# Nanobody substitutions against a bacterial glyoxalase

Target, a bacterial glyoxalase: MVPVLNVRNVPAAIAYYRDKLGFRLDWEWGDPPGFACIDRGPVRIFLCQGAQGAPGMWLCVNVDDVDALHREYQASGAIIRQPPTNFPWGMREMNVEDLDGHRLRIGSDVIGPADEA

Starting nanobody (both chains numbered sequentially): DVQLVESGGGSVQAGGSLRLSCAASGKTSILKVMGWFRQAPGKEREGVAAGPVGYGETYYADSVKGRFTVSLDNAENTVYLQMNSLKPEDTALYYCAAVTRASRYGGGWRAKYYWGQGTQVTVSS

A model of the two together, with the target as the first chain:
């Protein structure tokens, strides 16, 4: 399944996901593009122009090391709404936002009981 | 290296239906998306509908949502456009288009399009 995000400007969304969030453009369609696919590792996202109102979508993504990704996103200038934080359900999660208010909830397992404490 | 051949255009009364077909031949394994553009006289060419090759959601311009359906037959490398509830405003030259994976070229990412020759659709009131 590939989530579809409604964005106000597909070229701007492509640039943000590519430059700030480390995604790669797979394909685009239209002149100017109104439909595109971006991917990073196993994550594929369609970007579709046809903006709906707020609130934005929330996508849950698991990664091996959310702290490493956080360092990358700080360096690139991504919009980070919540830095990596340990939660009671055993996940360490970061929340990032795109230009249209969509959120990526990115988590990894909390490392060991000693780190959790 | 990819050839696209459209068929199914013609004339119809408002409210009617037409089905366009576009068969791809050649190096079709490189294609990522197939779909349709249209150009009415005096207007810019606009993207109408597109379907990813393989699994994925389809895309429609706002002006055709709910009336047009794009579908792909991967075994035949053929894309279809079912056009229902046609309006005089849908009158245009309809082009099949296919897009490959974007590649880095000249310092930027570029899509490569392949185009058909077009098929005329005329909707009379």
């Amino acid at each position: 399944m590939v989530p579809v995000l409604n964005v106000r400007n597909v070229p701007a969304a492509i640039a943000y996901y590519r430059d700030k969030l480390g995604f790669r453009l797979d394909w685009e369609w239209g002149d100017p593009p109104g439909f595109a696919c971006i991917d990073r590792g196993p994550v594929r996202i369609f970007l579709c122009q046809g903006a709906q109102g707020a609130p934005g979508m929330w996508l849950c993504v698991n990664v091996d090391d959310v702290d490493a990704l956080h360092r990358e996103y700080q360096a690139s200038g991504a919009i980070i709404r919540q830095p990596p934080t340990n939660f009671p359900w055993g996940m360490r999660e970061m929340n990032v936002e795109d230009l249209d208010g969509h959120r990526l909830r990115i988590g990894s397992d909390v490392i060991g009981p000693a780190d959790e404490a | 290296d990819v050839q696209l051949v459209e068929s199914g255009g013609g004339s119809v009364q408002a409210g009617g239906s037409l089905r366009l077909s576009c068969a791809a031949s050649g190096k079709t394994s490189i294609l990522k998306v197939m779909g349709w553009f249209r150009q009415a006289p005096g207007k810019e060419r606009e993207g109408v509908a597109a379907g990813p090759v393989g699994y994925g959601e389809t895309y429609y311009a706002d002006s055709v949502k709910g009336r047009f359906t794009v579908s792909l037959d991967n075994a035949e490398n053929t894309v279809y456009l079912q056009m229902n509830s046609l309006k005089p405003e849908d009158t245009a030259l309809y082009y099949c288009a296919a897009v490959t994976r974007a590649s880095r070229y000249g310092g930027g990412w570029r899509a490569k399009y392949y185009w058909g020759q077009g098929t005329q659709v005329t909707v009379s009131s």

All structures and binding effects here are computed, not measured.

## Step 1: Y59T

Compared with the starting parent, Y59T produces looser predicted binding. Y59 in CDR2 rests against target W29, G34, F35 and C48, while the variant has no reliable pose. Threonine is probably too short to cover this largely nonpolar patch.

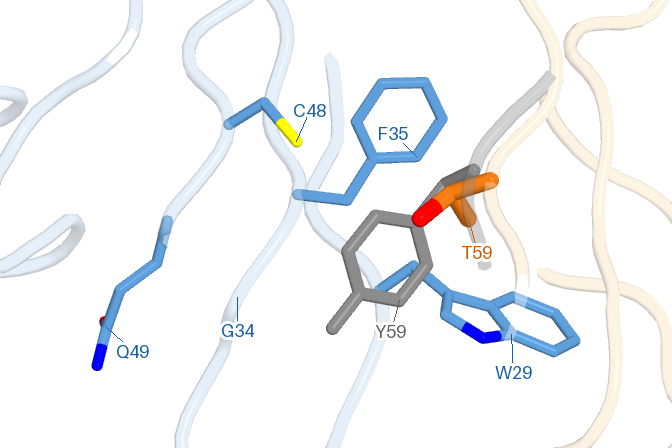
Y59T by target W29, G34, F35 and C48, with the old side chain gray, the new one orange and target residues blue. The close-ups each come from a single predicted structure, whose polar contacts are dashed; some don't hold up in repeat predictions, and the text doesn't count them.

## Step 2: T58S, Y59H, R101M, Y113S

Under these substitutions, predicted affinity drops sharply. No dependable pose emerges. T58 has no steady contact, but the set replaces Y59 and two CDR3 residues: R101, which forms a salt bridge with target D26, and Y113, which hydrogen-bonds to the target's G30 backbone. Any of these could matter.

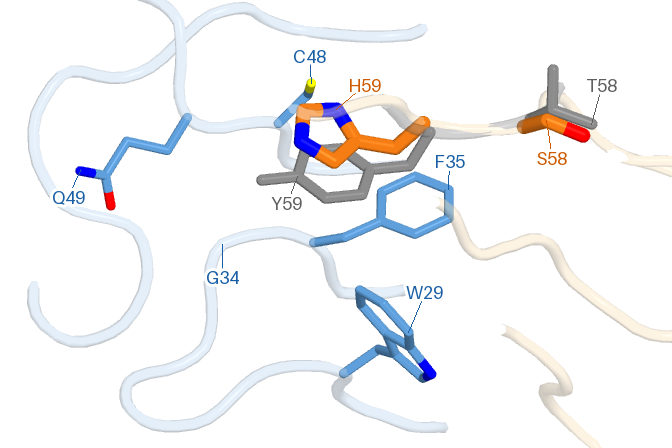
Y59H and T58S, overlaid on the parent's pose, near target W29, F35 and C48.

## Step 3: Y113H

The computed affinity of the Y113H variant comes out behind the parent's. Its placement is uncertain. Histidine can hydrogen-bond, but it may not reach the target's G30 backbone as tyrosine does.

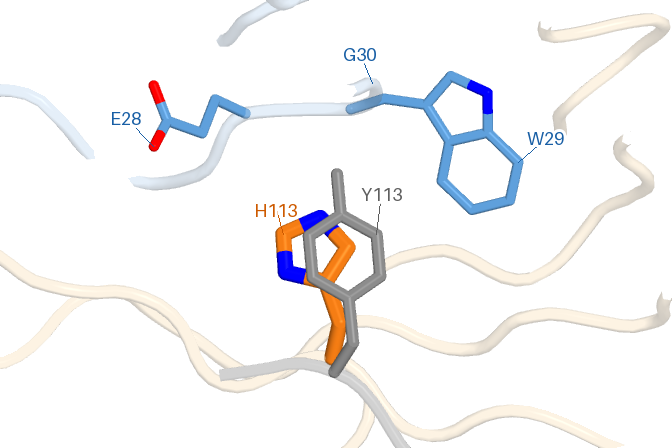
Y113H beside target E28, W29 and G30.

## Step 4: Y113I

In the model, Y113I renders the binder less sticky toward the target. The pose is again unresolved. Isoleucine has no side-chain donor for target G30, so both replacements suggest that tyrosine's long, hydroxyl-tipped shape matters.

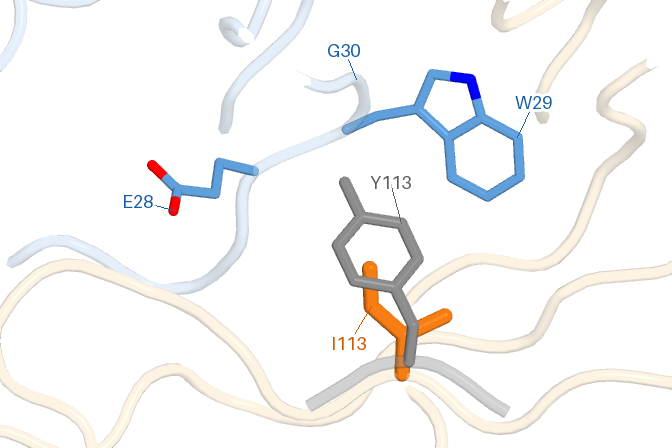
Y113I next to target E28, W29 and G30.

## Step 5: P52D, Y55F, Y59I, R101N

Together, these substitutions barely alter predicted affinity, so the parent stays. In CDR2, D52 keeps proline's contacts with target W27, F35 and F46, and F55 gains packing on target V2 and F46. I59 holds most of tyrosine's patch but loses target W29, while N101 trades the D26 salt bridge for a hydrogen bond. Gains and losses may cancel.

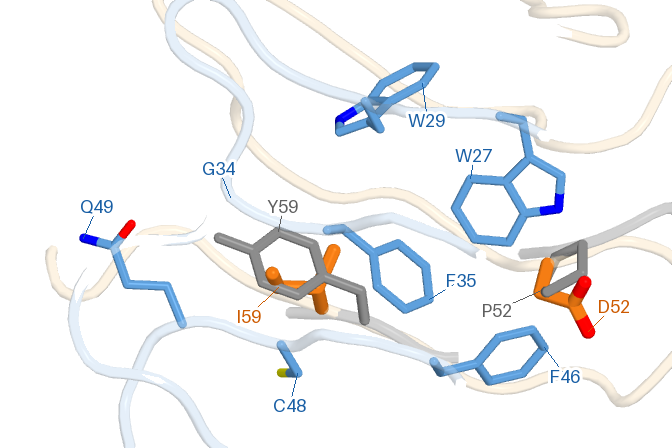
Y59I and P52D among target W27, W29, F35, F46 and C48.

## Step 6: P52A

With P52A, the binder is predicted to grip the target better, and this variant becomes the parent. Alanine still touches target W27 and F46 but gives up F35. The contacts don't explain the gain, though removing proline's ring might let CDR2 settle more comfortably.

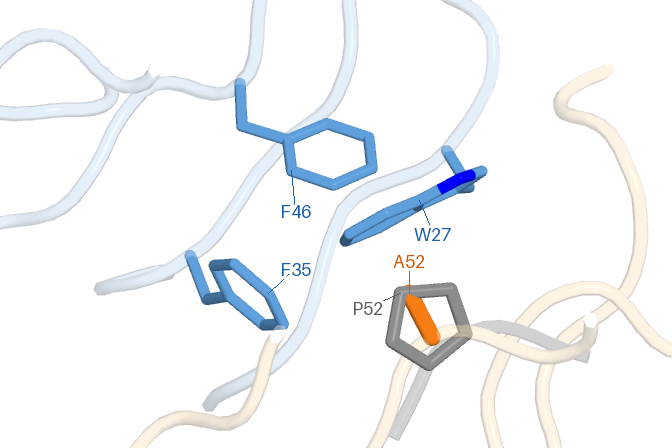
P52A facing target W27, F35 and F46.

## Step 7: G35R, Y55F, Y59H, V99H

Against the new parent, this set produces much looser predicted binding. The model cannot place it reliably. Binder G35 in CDR1 grazes target W29, and V99 in CDR3 leans on the same ring, so larger polar residues may crowd it. The packing of Y59, and of Y55 on target V2 and F46, could also suffer.

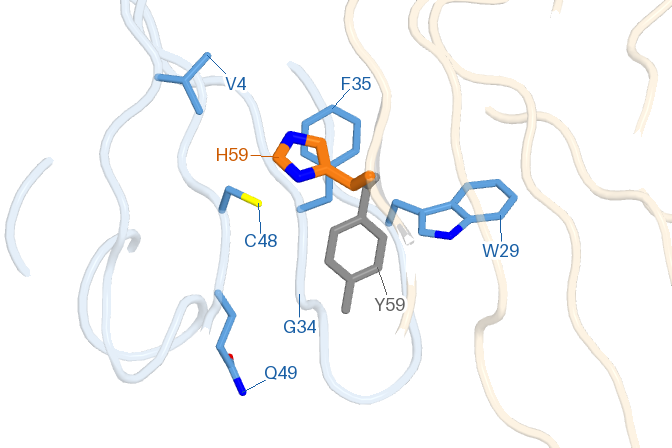
Y59H, overlaid on the parent's pose, near target W29, F35 and C48.

## Step 8: G35F, A50S, Y59V

Under these substitutions, computed affinity falls steeply. No clear pose remains. All three binder positions border target W29: phenylalanine adds bulk, serine adds polarity in CDR2, and valine removes an aromatic face. Their effects can't be separated here.

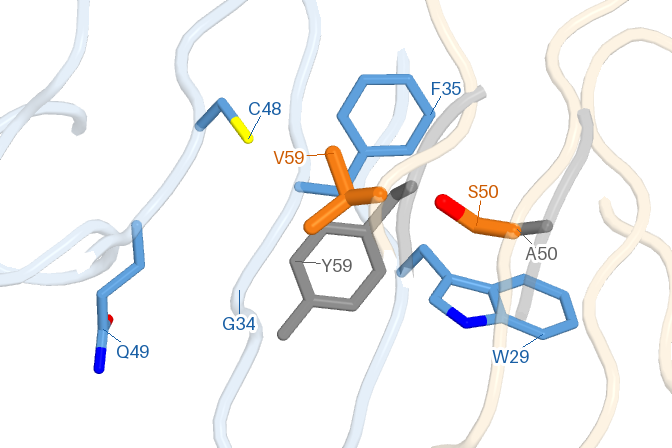
Y59V and A50S, overlaid on the parent's pose, by target W29 and F35.

## Step 9: A50L, R101N, Y113M

This variant's predicted affinity comes out behind the parent's. L50 keeps target W29 and adds F35, and M113 also stays on W29. However, methionine loses the hydrogen bond to target G30, and N101 touches target D26 without a salt bridge. Extra nonpolar contact apparently fails to repay those polar losses.

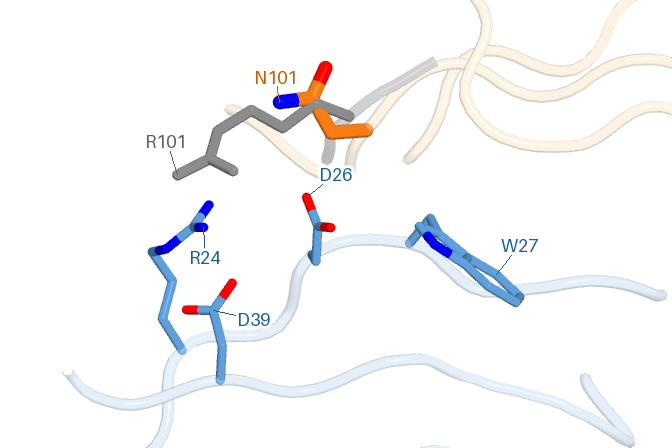
R101N near target R24, D26 and D39.

## Step 10: E57D, T100V, S103E

In the model, these substitutions render the binder stickier, and all three carry forward. The shorter D57 in CDR2 keeps target F46 but leaves V4 and F35. In CDR3, V100 only brushes target D26 and W27, as threonine did, and position 103 still has no steady partner. Nearby, binder R101 gains packing on target R24 and binder A102 gains a backbone hydrogen bond with it. A better seated CDR3 may be the reason, but no single substitution can take credit.

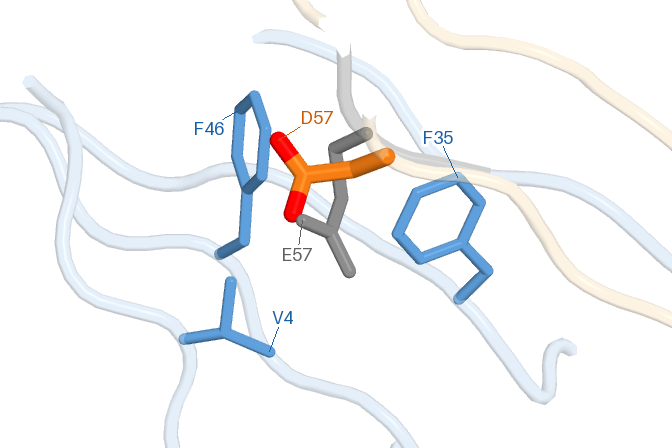
E57D beside target V4, F35 and F46.

## Step 11: V33Y, Y59M, R101Y

This combination greatly decreases predicted affinity. Its pose is undetermined. In the parent, R101 now forms salt bridges with target D26 and D39, which tyrosine cannot make. Y59 also loses its ring, while V33 in CDR1, tucked against target W27 and W29, becomes much larger.

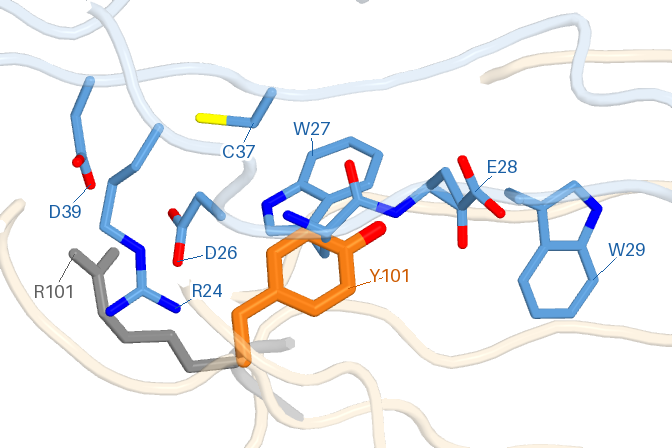
R101Y, overlaid on the parent's pose, near target R24, D26 and D39.

## Step 12: G35L

With G35L, the binder is expected to grip far worse. No convincing pose is found. Glycine just skims target W29, and its lack of a side chain probably leaves room for that ring. Even a hydrophobic replacement seems to get in the way.

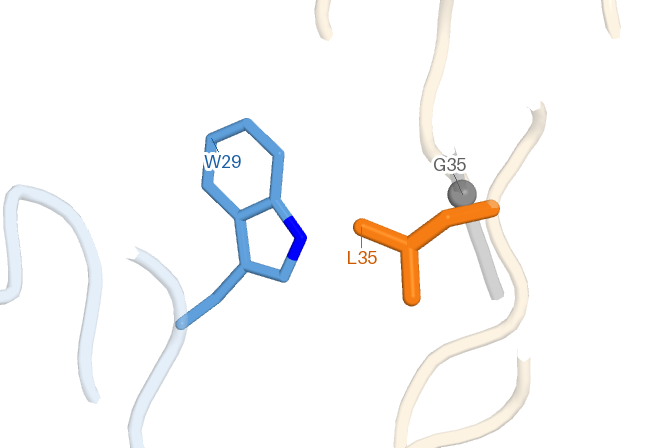
G35L beside target W29.

## Step 13: W109Y

W109Y produces roughly equivalent predicted binding, and the parent is kept. This CDR3 tyrosine retains tryptophan's packing on target R24 and L25 and adds the helix residue R18. Meanwhile, binder Y113 loses a hydrogen bond to the target's E28 backbone. Either ring seems to serve at 109.

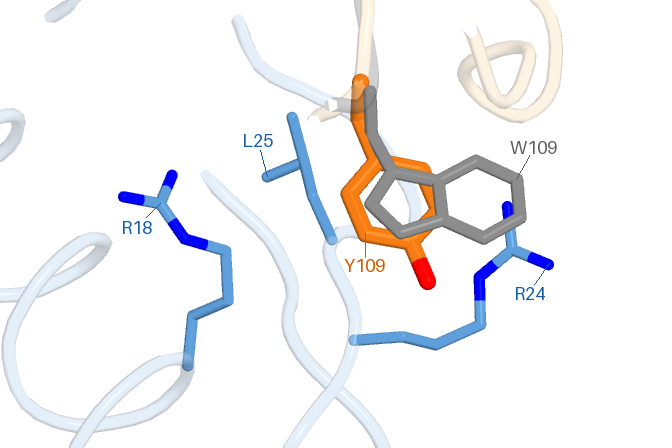
W109Y against target R18, R24 and L25.

## Step 14: Y55H, Y59F, A102V, Y113W

Under this set, modelled affinity moves far downward. The complex has no trustworthy pose. In the parent, A102 lies against target L25, with backbone hydrogen bonds to target R24 and D26, and branched valine might disturb that pairing. The other substitutions each replace an interface tyrosine, so the cause stays open.

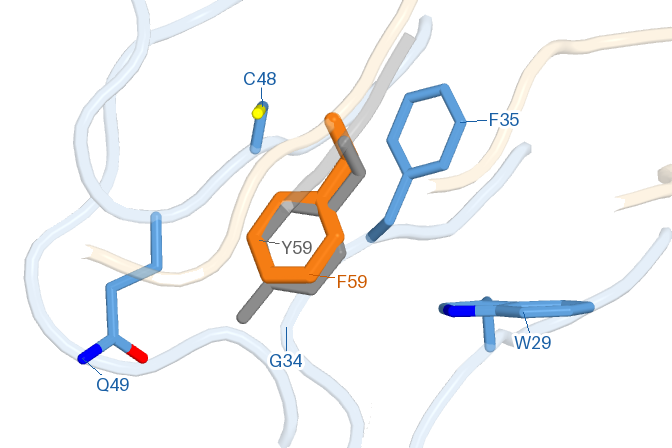
Y59F near target W29, G34, F35 and C48.

## Step 15: V33L, G35K, Y55F

The predicted affinity of this variant comes out far behind the parent's. It settles into no definite pose. Leucine and lysine both add bulk near target W29, and step 12 makes position 35 a likely suspect. Y55F, facing target V2 and F46, also appeared in the neutral set of step 5.

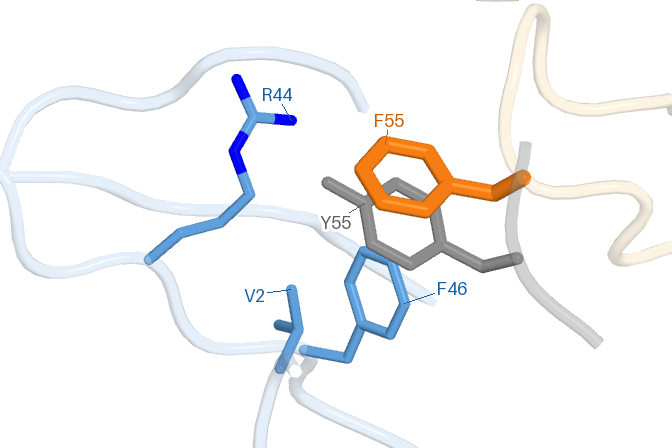
Y55F by target V2, R44 and F46.

## Step 16: V33Y

In the model, V33Y alone renders the binder much less sticky. No credible pose results. Valine fits against target W27 and W29, where a tyrosine ring probably lacks room. This substitution could by itself account for the drop in step 11.

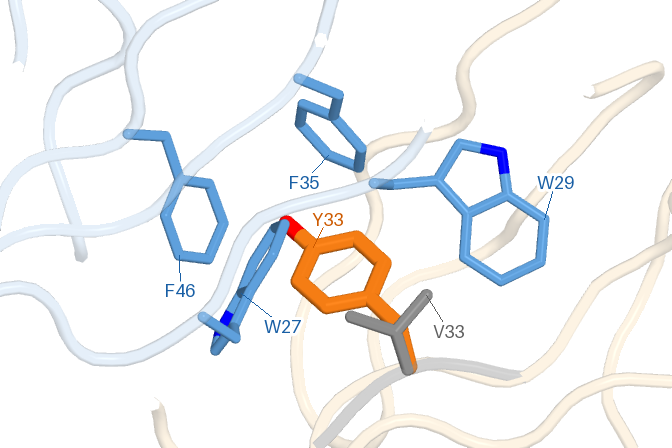
V33Y, overlaid on the parent's pose, beside target W27 and W29.

## Step 17: V33A, G107D, W109Y, A111S

These substitutions increase predicted affinity, and all are kept. A33 retains target W27 but releases W29. In CDR3, S111 turns alanine's packing on target E28 into a hydrogen bond, Y109 again reaches target R18, and position 107 still has no steady contact. Binder K32 and A52 gain packing on target D26 and W27, respectively. Since W109Y alone was neutral, the gain probably involves the others, perhaps through the new hydrogen bond or reduced crowding.

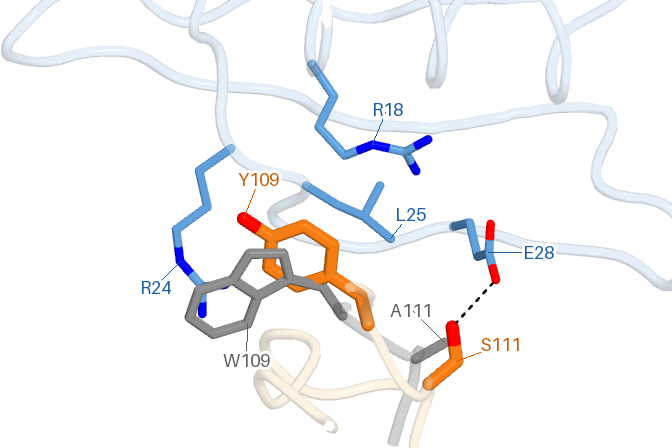
W109Y and A111S with target R18, R24, L25 and E28.

## The resulting design

The best design combines V33A, P52A, E57D, T100V, S103E, G107D, W109Y and A111S. Its predicted binding is far better than the start's, though the modelled interface is only moderately certain.

Its sequence: DVQLVESGGGSVQAGGSLRLSCAASGKTSILKAMGWFRQAPGKEREGVAAGAVGYGDTYYADSVKGRFTVSLDNAENTVYLQMNSLKPEDTALYYCAAVVRAERYGDGYRSKYYWGQGTQVTVSS

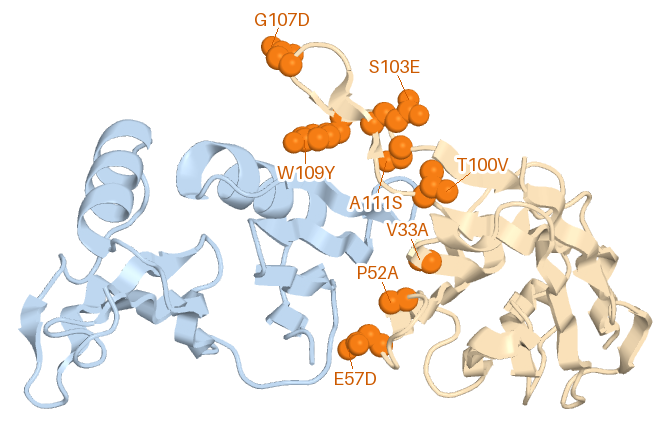
The final complex, with the target pale blue, the binder pale orange and side chains that differ from the start as orange spheres.

## What this target wants

The predictions favor small binder residues around the target's aromatic W27, W29 and F46: glycine at 35, alanine at 52, and alanine or valine at 33. Larger rings belong around this core, with Y59 over target W29, F35 and C48, Y55 on V2 and F46, and Y113 reaching the backbone of E28 and G30.

Along target R24 to E28, the best model uses binder K32 and R101 for salt bridges to D26, with R101 also reaching D39. Binder A102 supplies backbone pairing, S111 hydrogen-bonds to target E28, and either tyrosine or tryptophan at 109 covers target R24 and L25. Most of these preferences rest on contacts or combined substitutions.

The clearest things to avoid, judging by single-substitution predictions, are bulk at binder 33 or 35, threonine at 59, and histidine or isoleucine in place of Y113.